# Side-chain swaps in a minibinder against very-short-patch-repair endonuclease

The target was the very-short-patch-repair endonuclease from Cellulomonas, possibly a single domain of it.

Target sequence: MDCAATLDRAHGLVVADSALRAGADPAVIDEMLAAAAGDRGVRRAREVLAFADARSESPGESLLRWHVRAAGLPAPDLQVAVPTRLGWRWVDLGWREERVALEFDGRLKYGGSAQESSAAVDQEKRRQDALEDAGWIVVRFTWADLRHPEEVGPRVGRALRSAHSRRR

Starting binder sequence: MKKEIIESLDKLYEEFKEAGFSEETLELVEKVKRPPQRSKDESEGVIKKVVVIRLIILIIEILR

Modelled complex:
């Protein structure tokens, strides 16, 4: 059950990133893991915590980061600043050399309003256009996409290969 | 603990639910986001430390 084992570690990373973002002290974490040595899950918790990064701003970003690693792809950087014609723009995850951005779109409207404003849609389009004009390939995932996490690796890998072809 | 912290913890539960955590795991998350024993005199810093410690315990439990 490779998918089930991968999902447990992905969820572990979601919690680990959240803990660091909440101000978890690495020394306290080390003490807790040492105190729990021998308990089931401690070895895996150490592995996941070694990956954790406080700059991940949502569970979706954490899940994307995990599945990129699980696919054997190069590790992205987080919160990457991109110079564009509209000024600096920050992307969730990115490979600077390849100019590939990986973004999670977690916008889910509870209450069912179809009233995303025309201005908000235009702003997103302008942002994406500016990134693409700066030479970046943008790969975007939603919650619906993450119900099939096995597709993260293929989609990101294709973008990275495409970026290499364009740099020739 | 104040309103801002409580709102952040409630958002955490919803985000984890969206991320596909099982009902059993979400019950553990619910316990983590609540302070163990509410005292009106507890400082914000103490409450944050308790939440962080509980999140680490949750990681170990998820990966058992």
């Amino acid at each position: 059950m490779d998918c089930a084992a991968t999902l447990d570690r992905a969820h572990g990373l979601v919690v680990a990133d959240s803990a660091l973002r909440a101000g978890a002290d690495p020394a306290v974490i080390d003490e807790m893991l040492a105190a729990a040595a021998g308990d089931r899950g401690v070895r895996r918790a150490r592995e996941v915590l070694a990956f954790a990064d406080a700059r991940s701003e949502s569970p979706g970003e954490s899940l994307l980061r995990w599945h990129v690693r699980a696919a054997g792809l190069p590790a992205p950087d987080l919160q990457v600043a991109v110079p564009t014609r509209l000024g600096w723009r920050w992307v969730d995850l990115g490979w600077r050399e390849e100019r590939v951005a990986l973004e999670f779109d977690g916008r889910l409207k509870y209450g069912g309003s179809a009233q995303e404003s025309s201005a908000a849609v235009d702003q997103e389009k302008r942002r994406q256009d500016a990134l693409e004009d700066a030479g970046w390939i943008v790969v975007r995932f939603t919650w619906a996409d993450l119900r099939h996490p096995e597709e993260v690796g293929p989609r990101v890998g294709r973008a990275l290969r495409s970026a290499h072809s364009r740099r020739r | 603990m104040k309103k801002e912290i409580i709102e952040s913890l409630d958002k955490l539960y919803e985000e984890f639910k969206e991320a596909g955590f099982s009902e059993e795991t979400l019950e553990l998350v619910e316990k983590v986001k609540r302070p163990p024993q509410r005292s009106k005199d507890e400082s914000e810093g103490v409450i944050k430390k308790v939440v962080v410690i509980r999140l680490i315990i949750l990681i170990i439990e998820i990966l058992r």

All structures and effects on binding described here were predicted by a computer model, and none was measured at the bench.

## The contact faces of binder helices 1 and 3

Design 1 changed the binder's glutamate 15 to aspartate and glutamate 18 to methionine in helix 1, and leucine 63 to phenylalanine in helix 3. Predicted affinity increased over the start. Asp15 added target Trp143 to its contact with Pro59, and Met18 reached target Lys109 as well as Trp143. Phe63 gave up target Asp8 but gained Gly12 and Gly41, whose lack of side chains may have left room for a ring. No swap could be credited alone, and all three entered the reference, the running best.

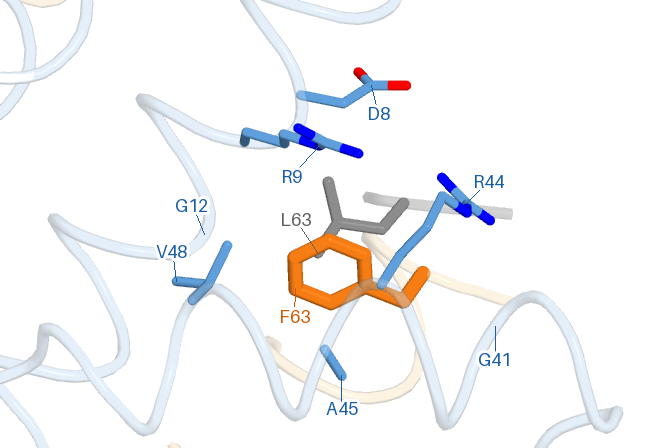
Leucine 63 to phenylalanine near target Gly12, Gly41 and Arg44, with the old side chain gray, the new one orange and target residues blue. Dashes in these pictures mark polar contacts in a single prediction; the discussion ignores those that don't recur across predictions.

Design 2 took aspartate 15 to tyrosine, isoleucine 59 to aspartate and phenylalanine 63 back to leucine. It was far inferior by the score and was discarded. The model could not place it reliably. Ile59 had rested on target Val15 and Ala16, so a charge in that nonpolar spot was a plausible cause.

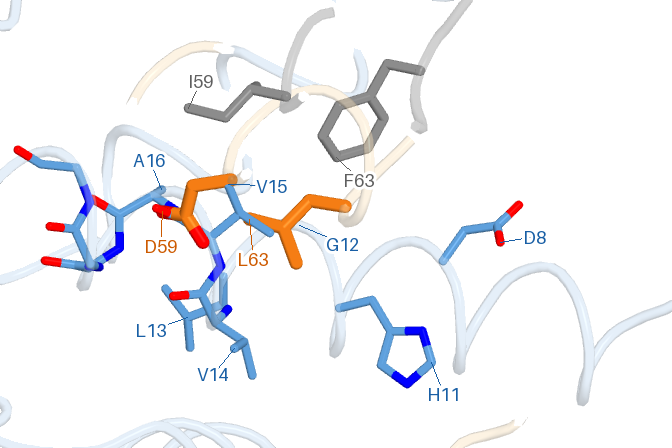
Phenylalanine 63 to leucine and isoleucine 59 to aspartate, laid onto the earlier pose near target Gly12, Val15 and Ala16.

In design 3, alanine 19 to phenylalanine and isoleucine 62 to glutamate lowered predicted affinity sharply, and no dependable pose emerged. Ala19 had sat against target Trp143, with a backbone hydrogen bond to His11, perhaps leaving little space for a ring. Glutamate replaced a nonpolar side chain that had covered target Asp8, His11, Gly12 and Val15, and might have been repelled by Asp8.

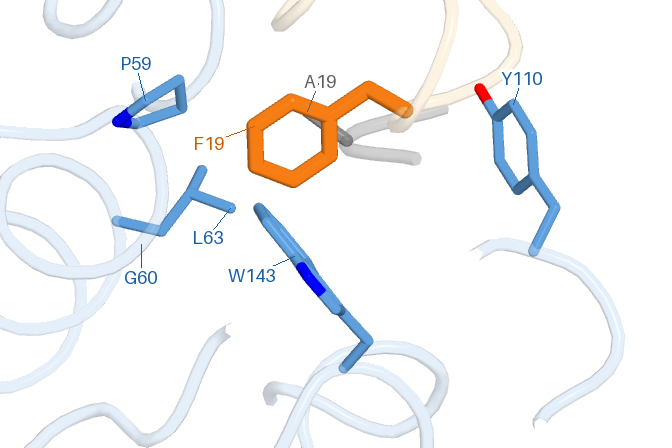
Alanine 19 to phenylalanine beside target Pro59, Tyr110 and Trp143.

Design 4, with phenylalanine 21 to tryptophan and isoleucine 60 to valine, also fell far below the reference by the score. Its placement was uncertain. Phe21, in the loop after helix 1, had lain on target His11, Val14 and Val15, and Ile60 on target Met32, Leu33 and Ala36. Both swaps kept a hydrophobic character, suggesting that size mattered in at least one place.

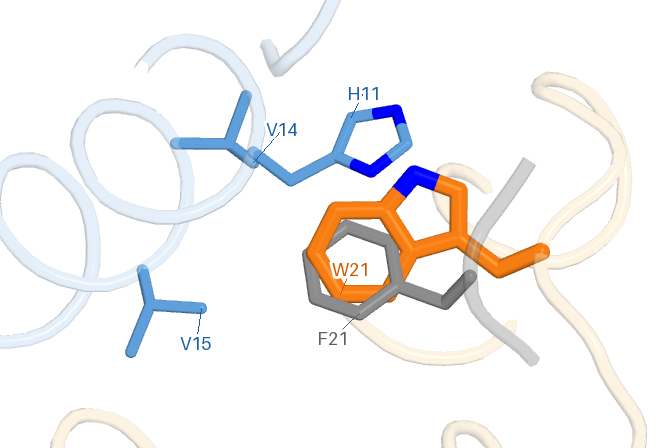
Phenylalanine 21 to tryptophan beside target His11, Val14 and Val15.

Design 5 paired valine 52 to isoleucine with isoleucine 59 to arginine. Predicted affinity decreased, and the pose was again unreliable. Val52 had touched target Ala22 and Ala24, where an extra carbon was a modest change. The likelier problem was arginine, long and charged, facing target Val15 and Ala16.

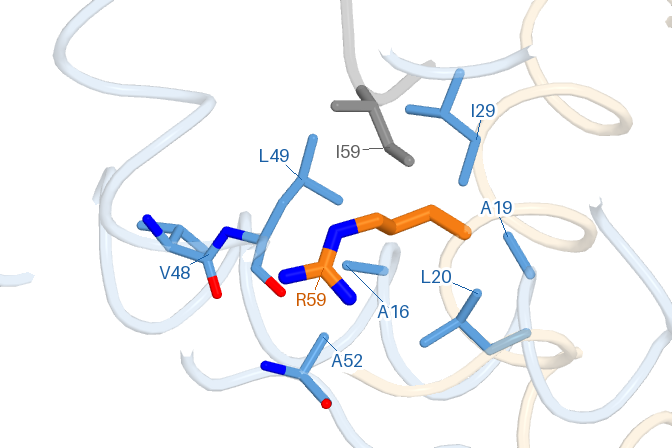
Isoleucine 59 to arginine, laid onto the earlier pose near target Ala16, Ala19 and Leu49.

Design 6 carried lysine 11 to glutamine and isoleucine 59 to leucine. It was superior by the score and became the reference. Binder position 11 had no lasting target contact in either form. Leu59 kept target Val15 and Ala16 and added Gly12. Leucine branches farther from the backbone than isoleucine, which may have fitted this surface better while keeping it nonpolar.

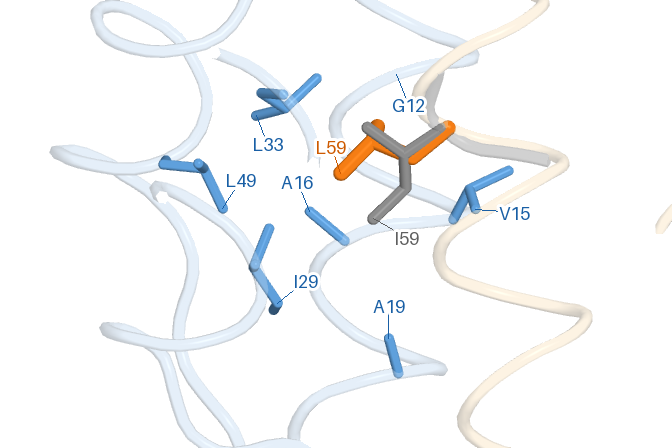
Isoleucine 59 to leucine near target Gly12, Val15 and Ala16.

## Around target Trp143 and Val15

With methionine 18 to glutamine and leucine 58 to phenylalanine, design 7 showed a large decrease in predicted affinity. Met18 had lain against target Lys109, Tyr110 and Trp143. Gln18 kept only Trp143 of these, while touching Leu108 and hydrogen-bonding to Arg147. Phe58 still met only target Val15, and binder Leu12 lost target Pro59. The new hydrogen bond apparently did not make up for the altered packing or the added bulk.

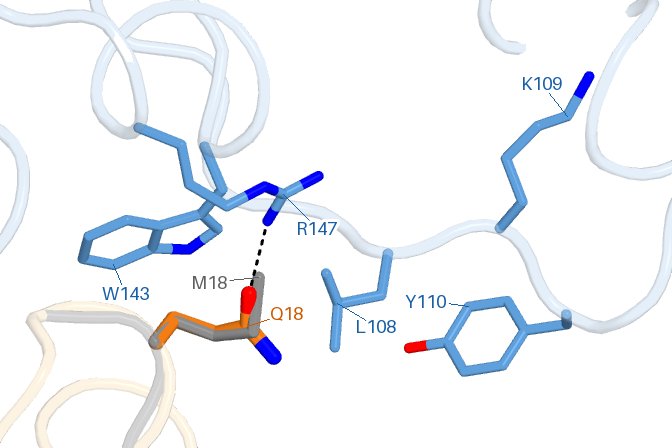
Methionine 18 to glutamine among target Leu108, Tyr110, Trp143 and Arg147.

Design 8 changed methionine 18 to aspartate and alanine 19 to leucine, and was far inferior by the score. It had no trustworthy pose. Both original residues had touched target Trp143. A short, charged aspartate would be a poor substitute for methionine against aromatic rings, and leucine, like phenylalanine earlier, may have overfilled position 19.

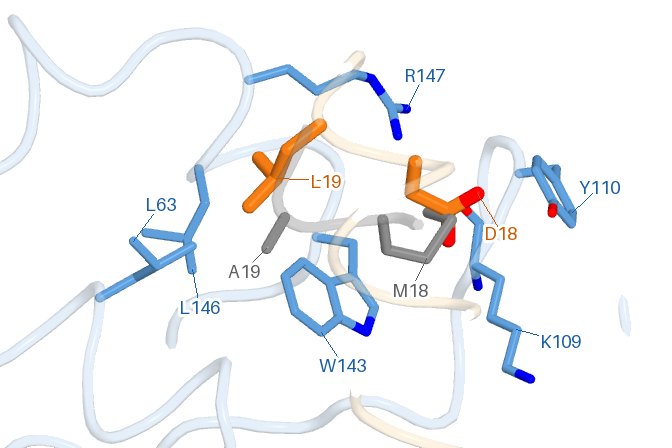
Alanine 19 to leucine and methionine 18 to aspartate, laid onto the earlier pose near target Tyr110, Trp143 and Arg147.

Aspartate 15 to asparagine and phenylalanine 21 to serine made design 9, whose predicted affinity dropped steeply. The model found no convincing placement. Asparagine preserved the size of the residue touching target Pro59 and Trp143 but removed its charge. Serine removed the whole ring covering target His11, Val14 and Val15, probably the greater loss.

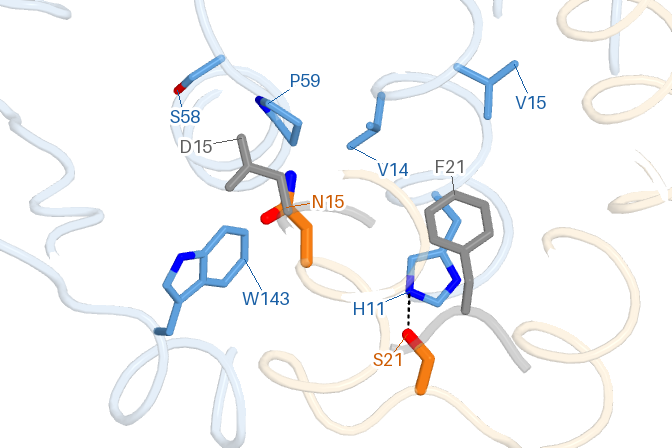
Aspartate 15 to asparagine and phenylalanine 21 to serine near target His11, Val14, Val15, Pro59 and Trp143.

Design 10 combined glutamate 7 to alanine with leucine 58 to valine. Predicted affinity increased, and both swaps joined the reference. Binder position 7 stayed clear of the target, and Val58 touched target Val15 just as leucine had. A small side chain evidently sufficed there, but the contacts did not explain the gain.

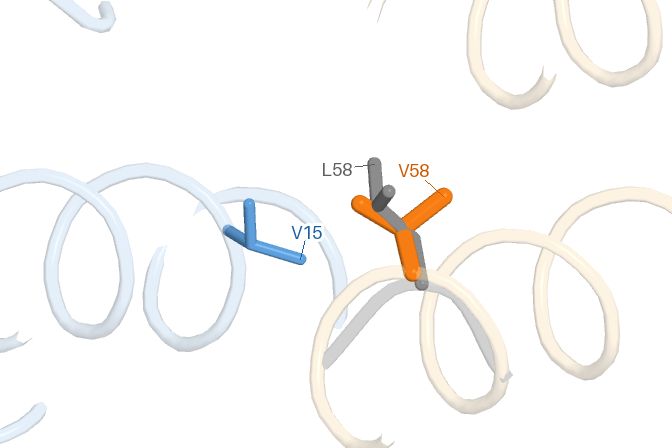
Leucine 58 to valine next to target Val15.

Design 11 changed aspartate 15 to isoleucine, leucine 59 to glutamine and isoleucine 60 to histidine. By the score it was far inferior, with no reliable pose. Besides altering the contact with target Pro59 and Trp143, it put polar groups where Leu59 had met target Gly12, Val15 and Ala16 and Ile60 had met Met32, Leu33 and Ala36. Burying such groups without hydrogen-bond partners is usually costly.

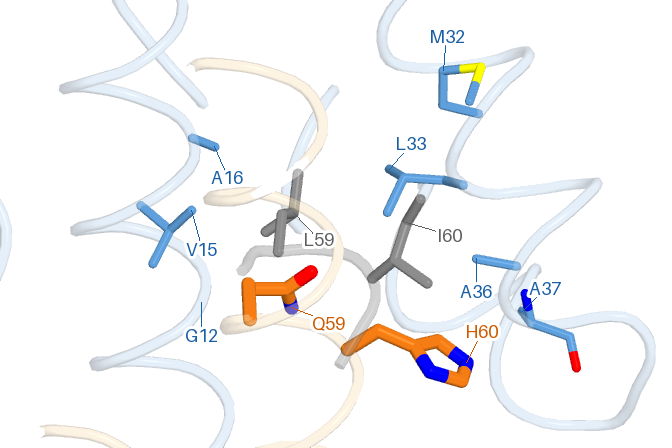
Leucine 59 to glutamine and isoleucine 60 to histidine near target Val15, Ala16, Met32 and Leu33.

## The binder's aromatic contacts and the interface rim

In design 12, phenylalanine 16 to tyrosine came with valine 50 to isoleucine. Predicted affinity decreased greatly, and the binder's position was left in doubt. Val50 had made no persistent target contact, whereas Phe16, in helix 1, had nestled against target Val14, Val15 and Pro59. Suspicion therefore fell on the hydroxyl added in these nonpolar surroundings.

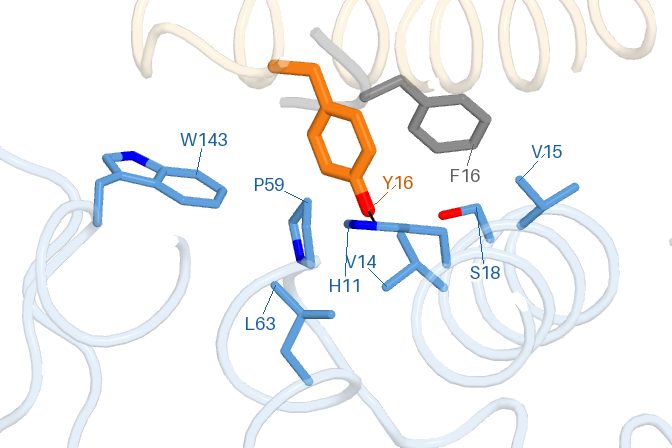
Phenylalanine 16 to tyrosine near target Val14, Val15 and Pro59.

Design 13 took proline 36 to valine in helix 2 and arginine 64 to serine at the binder's tail. It proved superior by the score and replaced the reference. Position 36 had no stable target contact before or after, and Ser64 lost the hydrogen bond from Arg64 to the backbone of target Ala36. The contacts offered no reason for the gain, though removing a proline may have steadied the helix.

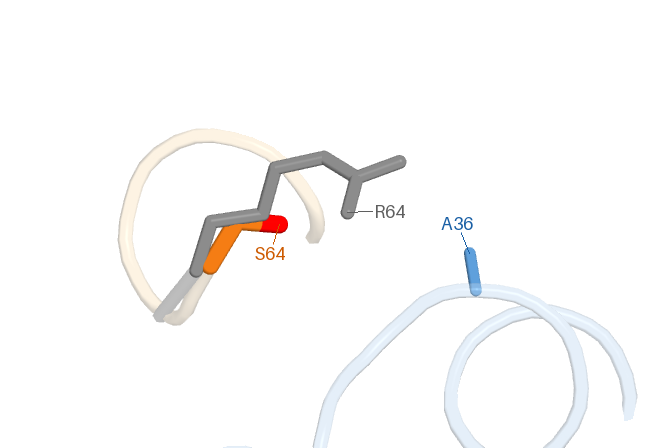
Arginine 64 to serine near target Ala36.

Design 14 joined phenylalanine 16 to tyrosine with isoleucine 53 to lysine, and predicted affinity fell a long way. The binder adopted a different pose. Tyr16 hydrogen-bonded to target His11 and touched Val14 and Trp143, but lost Val15 and Pro59. Lys53 leaned on target Met32, which isoleucine had only grazed. The hydroxyl seemed to have found a partner at the expense of the original fit.

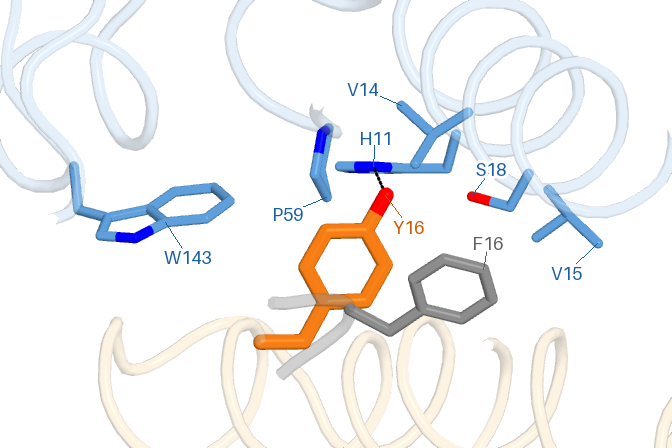
Phenylalanine 16 to tyrosine among target His11, Val14, Val15, Pro59 and Trp143.

Design 15 carried phenylalanine 21 to leucine, valine 46 to glycine and valine 58 to isoleucine. It was inferior by the score. Leu21 kept target His11 but no longer reached Val14 or Val15, suggesting that the ring's breadth had been useful. Ile58 still touched target Val15. Position 46 stayed off the target, although glycine could have loosened helix 3.

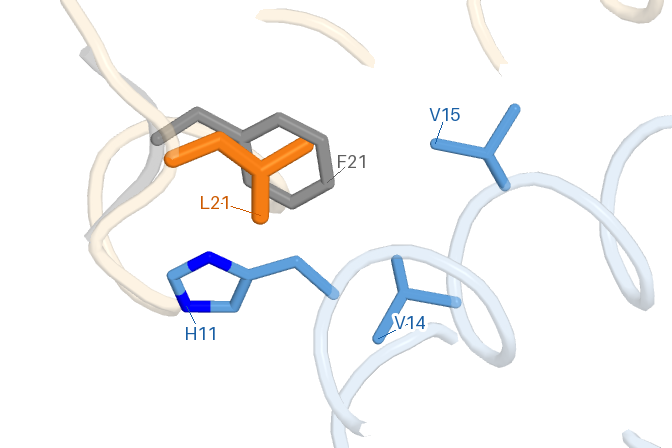
Phenylalanine 21 to leucine beside target His11, Val14 and Val15.

Lysine 2 to arginine accompanied phenylalanine 16 to tyrosine in design 16. The decrease in predicted affinity was large. Binder position 2 remained away from the target, while Tyr16 hydrogen-bonded to target His11 and traded Val14, Val15 and Pro59 for Trp143. The pose shifted, and the backbone hydrogen bond of binder Ala19 moved from target His11 to Arg147.

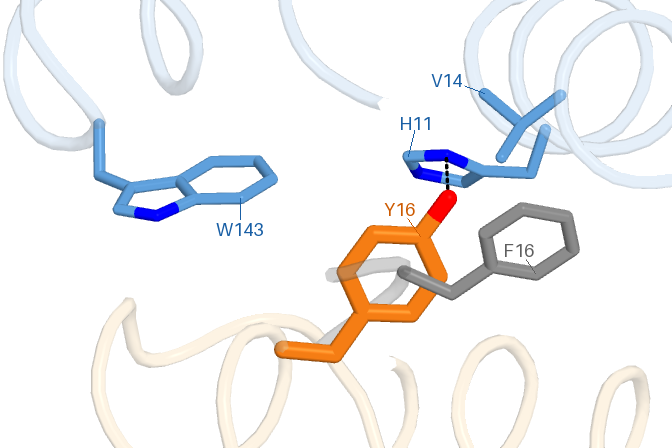
Phenylalanine 16 to tyrosine, with the old binder laid onto the new pose near target His11, Val14 and Trp143.

Design 17, with lysine 3 to arginine and phenylalanine 16 to tyrosine, was likewise far inferior by the score. Binder position 3 held no contact, and Tyr16 again bonded to target His11 in a shifted pose. As in design 16, binder Asp15 lost target Pro59 and binder Met18 lost target Trp143. The same large loss alongside different companion swaps strongly implicated the tyrosine.

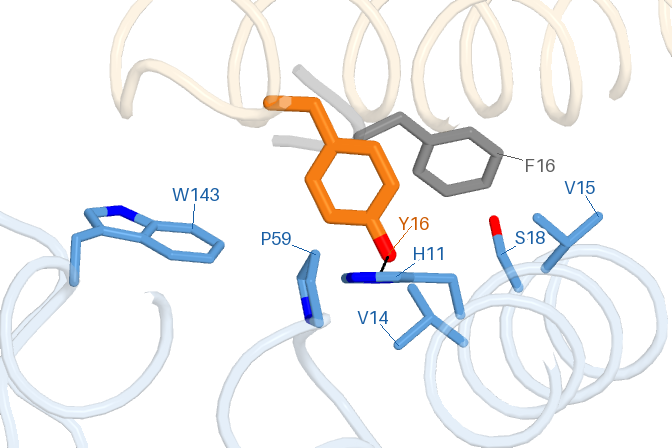
Phenylalanine 16 to tyrosine near target His11, Val14, Pro59 and Trp143.

Design 18 changed methionine 18 to leucine and isoleucine 56 to threonine, and predicted affinity decreased. Leu18 kept target Trp143 but exchanged Tyr110 for Leu108, much as glutamine had. Thr56 still touched target Ile29 and Met32, though with less hydrocarbon and a hydroxyl facing these nonpolar residues. Either swap could have been responsible.

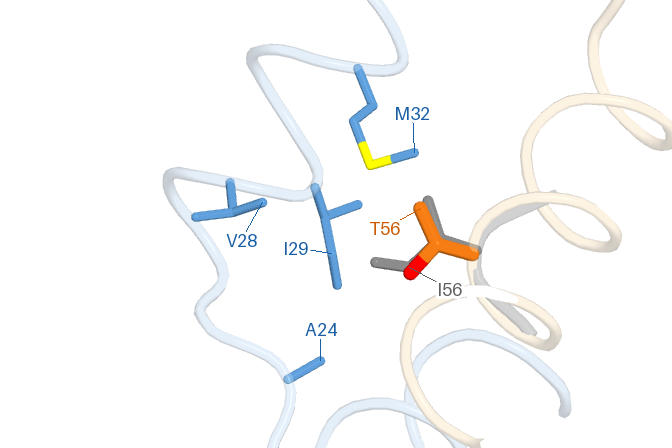
Isoleucine 56 to threonine near target Val28, Ile29 and Met32.

Design 19 took isoleucine 6 to valine in helix 1, and arginine 34 to glutamate and proline 35 to glutamate in helix 2. It was about level by the score, so the reference stood. None of these positions held a regular contact with the target before or after, consistent with the lack of change.

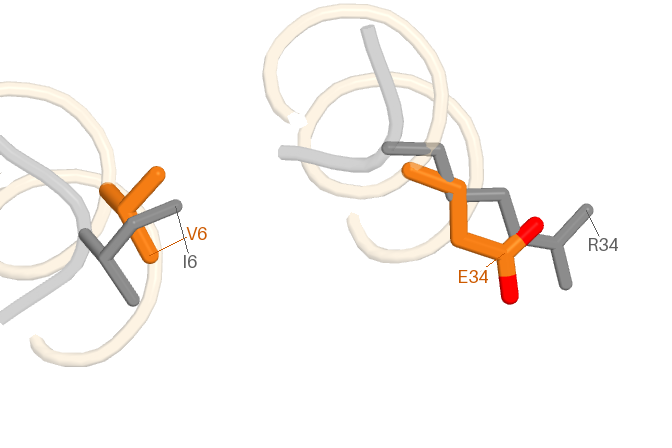
Isoleucine 6 to valine and arginine 34 to glutamate, with no target residue close enough to be drawn.

## What the target wants from a binder

Design 13 was the best overall, far superior to the start by the score and with a confidently predicted interface. It accumulated the swaps of designs 1, 6, 10 and 13.

Final binder sequence: MKKEIIASLDQLYEDFKMAGFSEETLELVEKVKRPVQRSKDESEGVIKKVVVIRLIIVLIEIFS

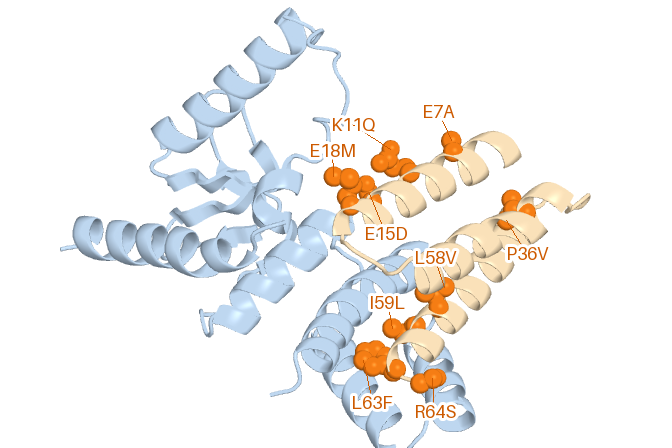
The whole final complex, with the target pale blue, the binder pale orange and side chains that differ from the start as orange spheres.

The predictions favored a mostly nonpolar interface built from binder helices 1 and 3 around target Val15. Because swaps always came in groups, each preference remained an inference.

On the helix 1 side, they favored phenylalanine at 16 against target Val14, Val15 and Pro59, and another at 21 across target His11, Val14 and Val15. Around target Trp143 they favored aspartate at 15, a flexible methionine at 18 that also reached Tyr110, and a small alanine at 19.

On helix 3, they favored leucine at 59 against target Gly12, Val15 and Ala16, a compact valine at 58, and isoleucines at 56 and 60 by target Met32. Binder Val52, Leu55 and Ile62 extended this nonpolar face, and Phe63 lay over target Gly12, Gly41 and Ala45.

The predictions disfavored tyrosine at binder position 16 most consistently. They also argued against polar or charged side chains at 56, 59, 60 and 62, bulk at 19 or 58, and replacing the phenylalanine at 21. The new hydrogen bonds from Gln18 and Tyr16 came with displaced packing and lower predicted affinity, so close nonpolar fit appeared to matter more to this target.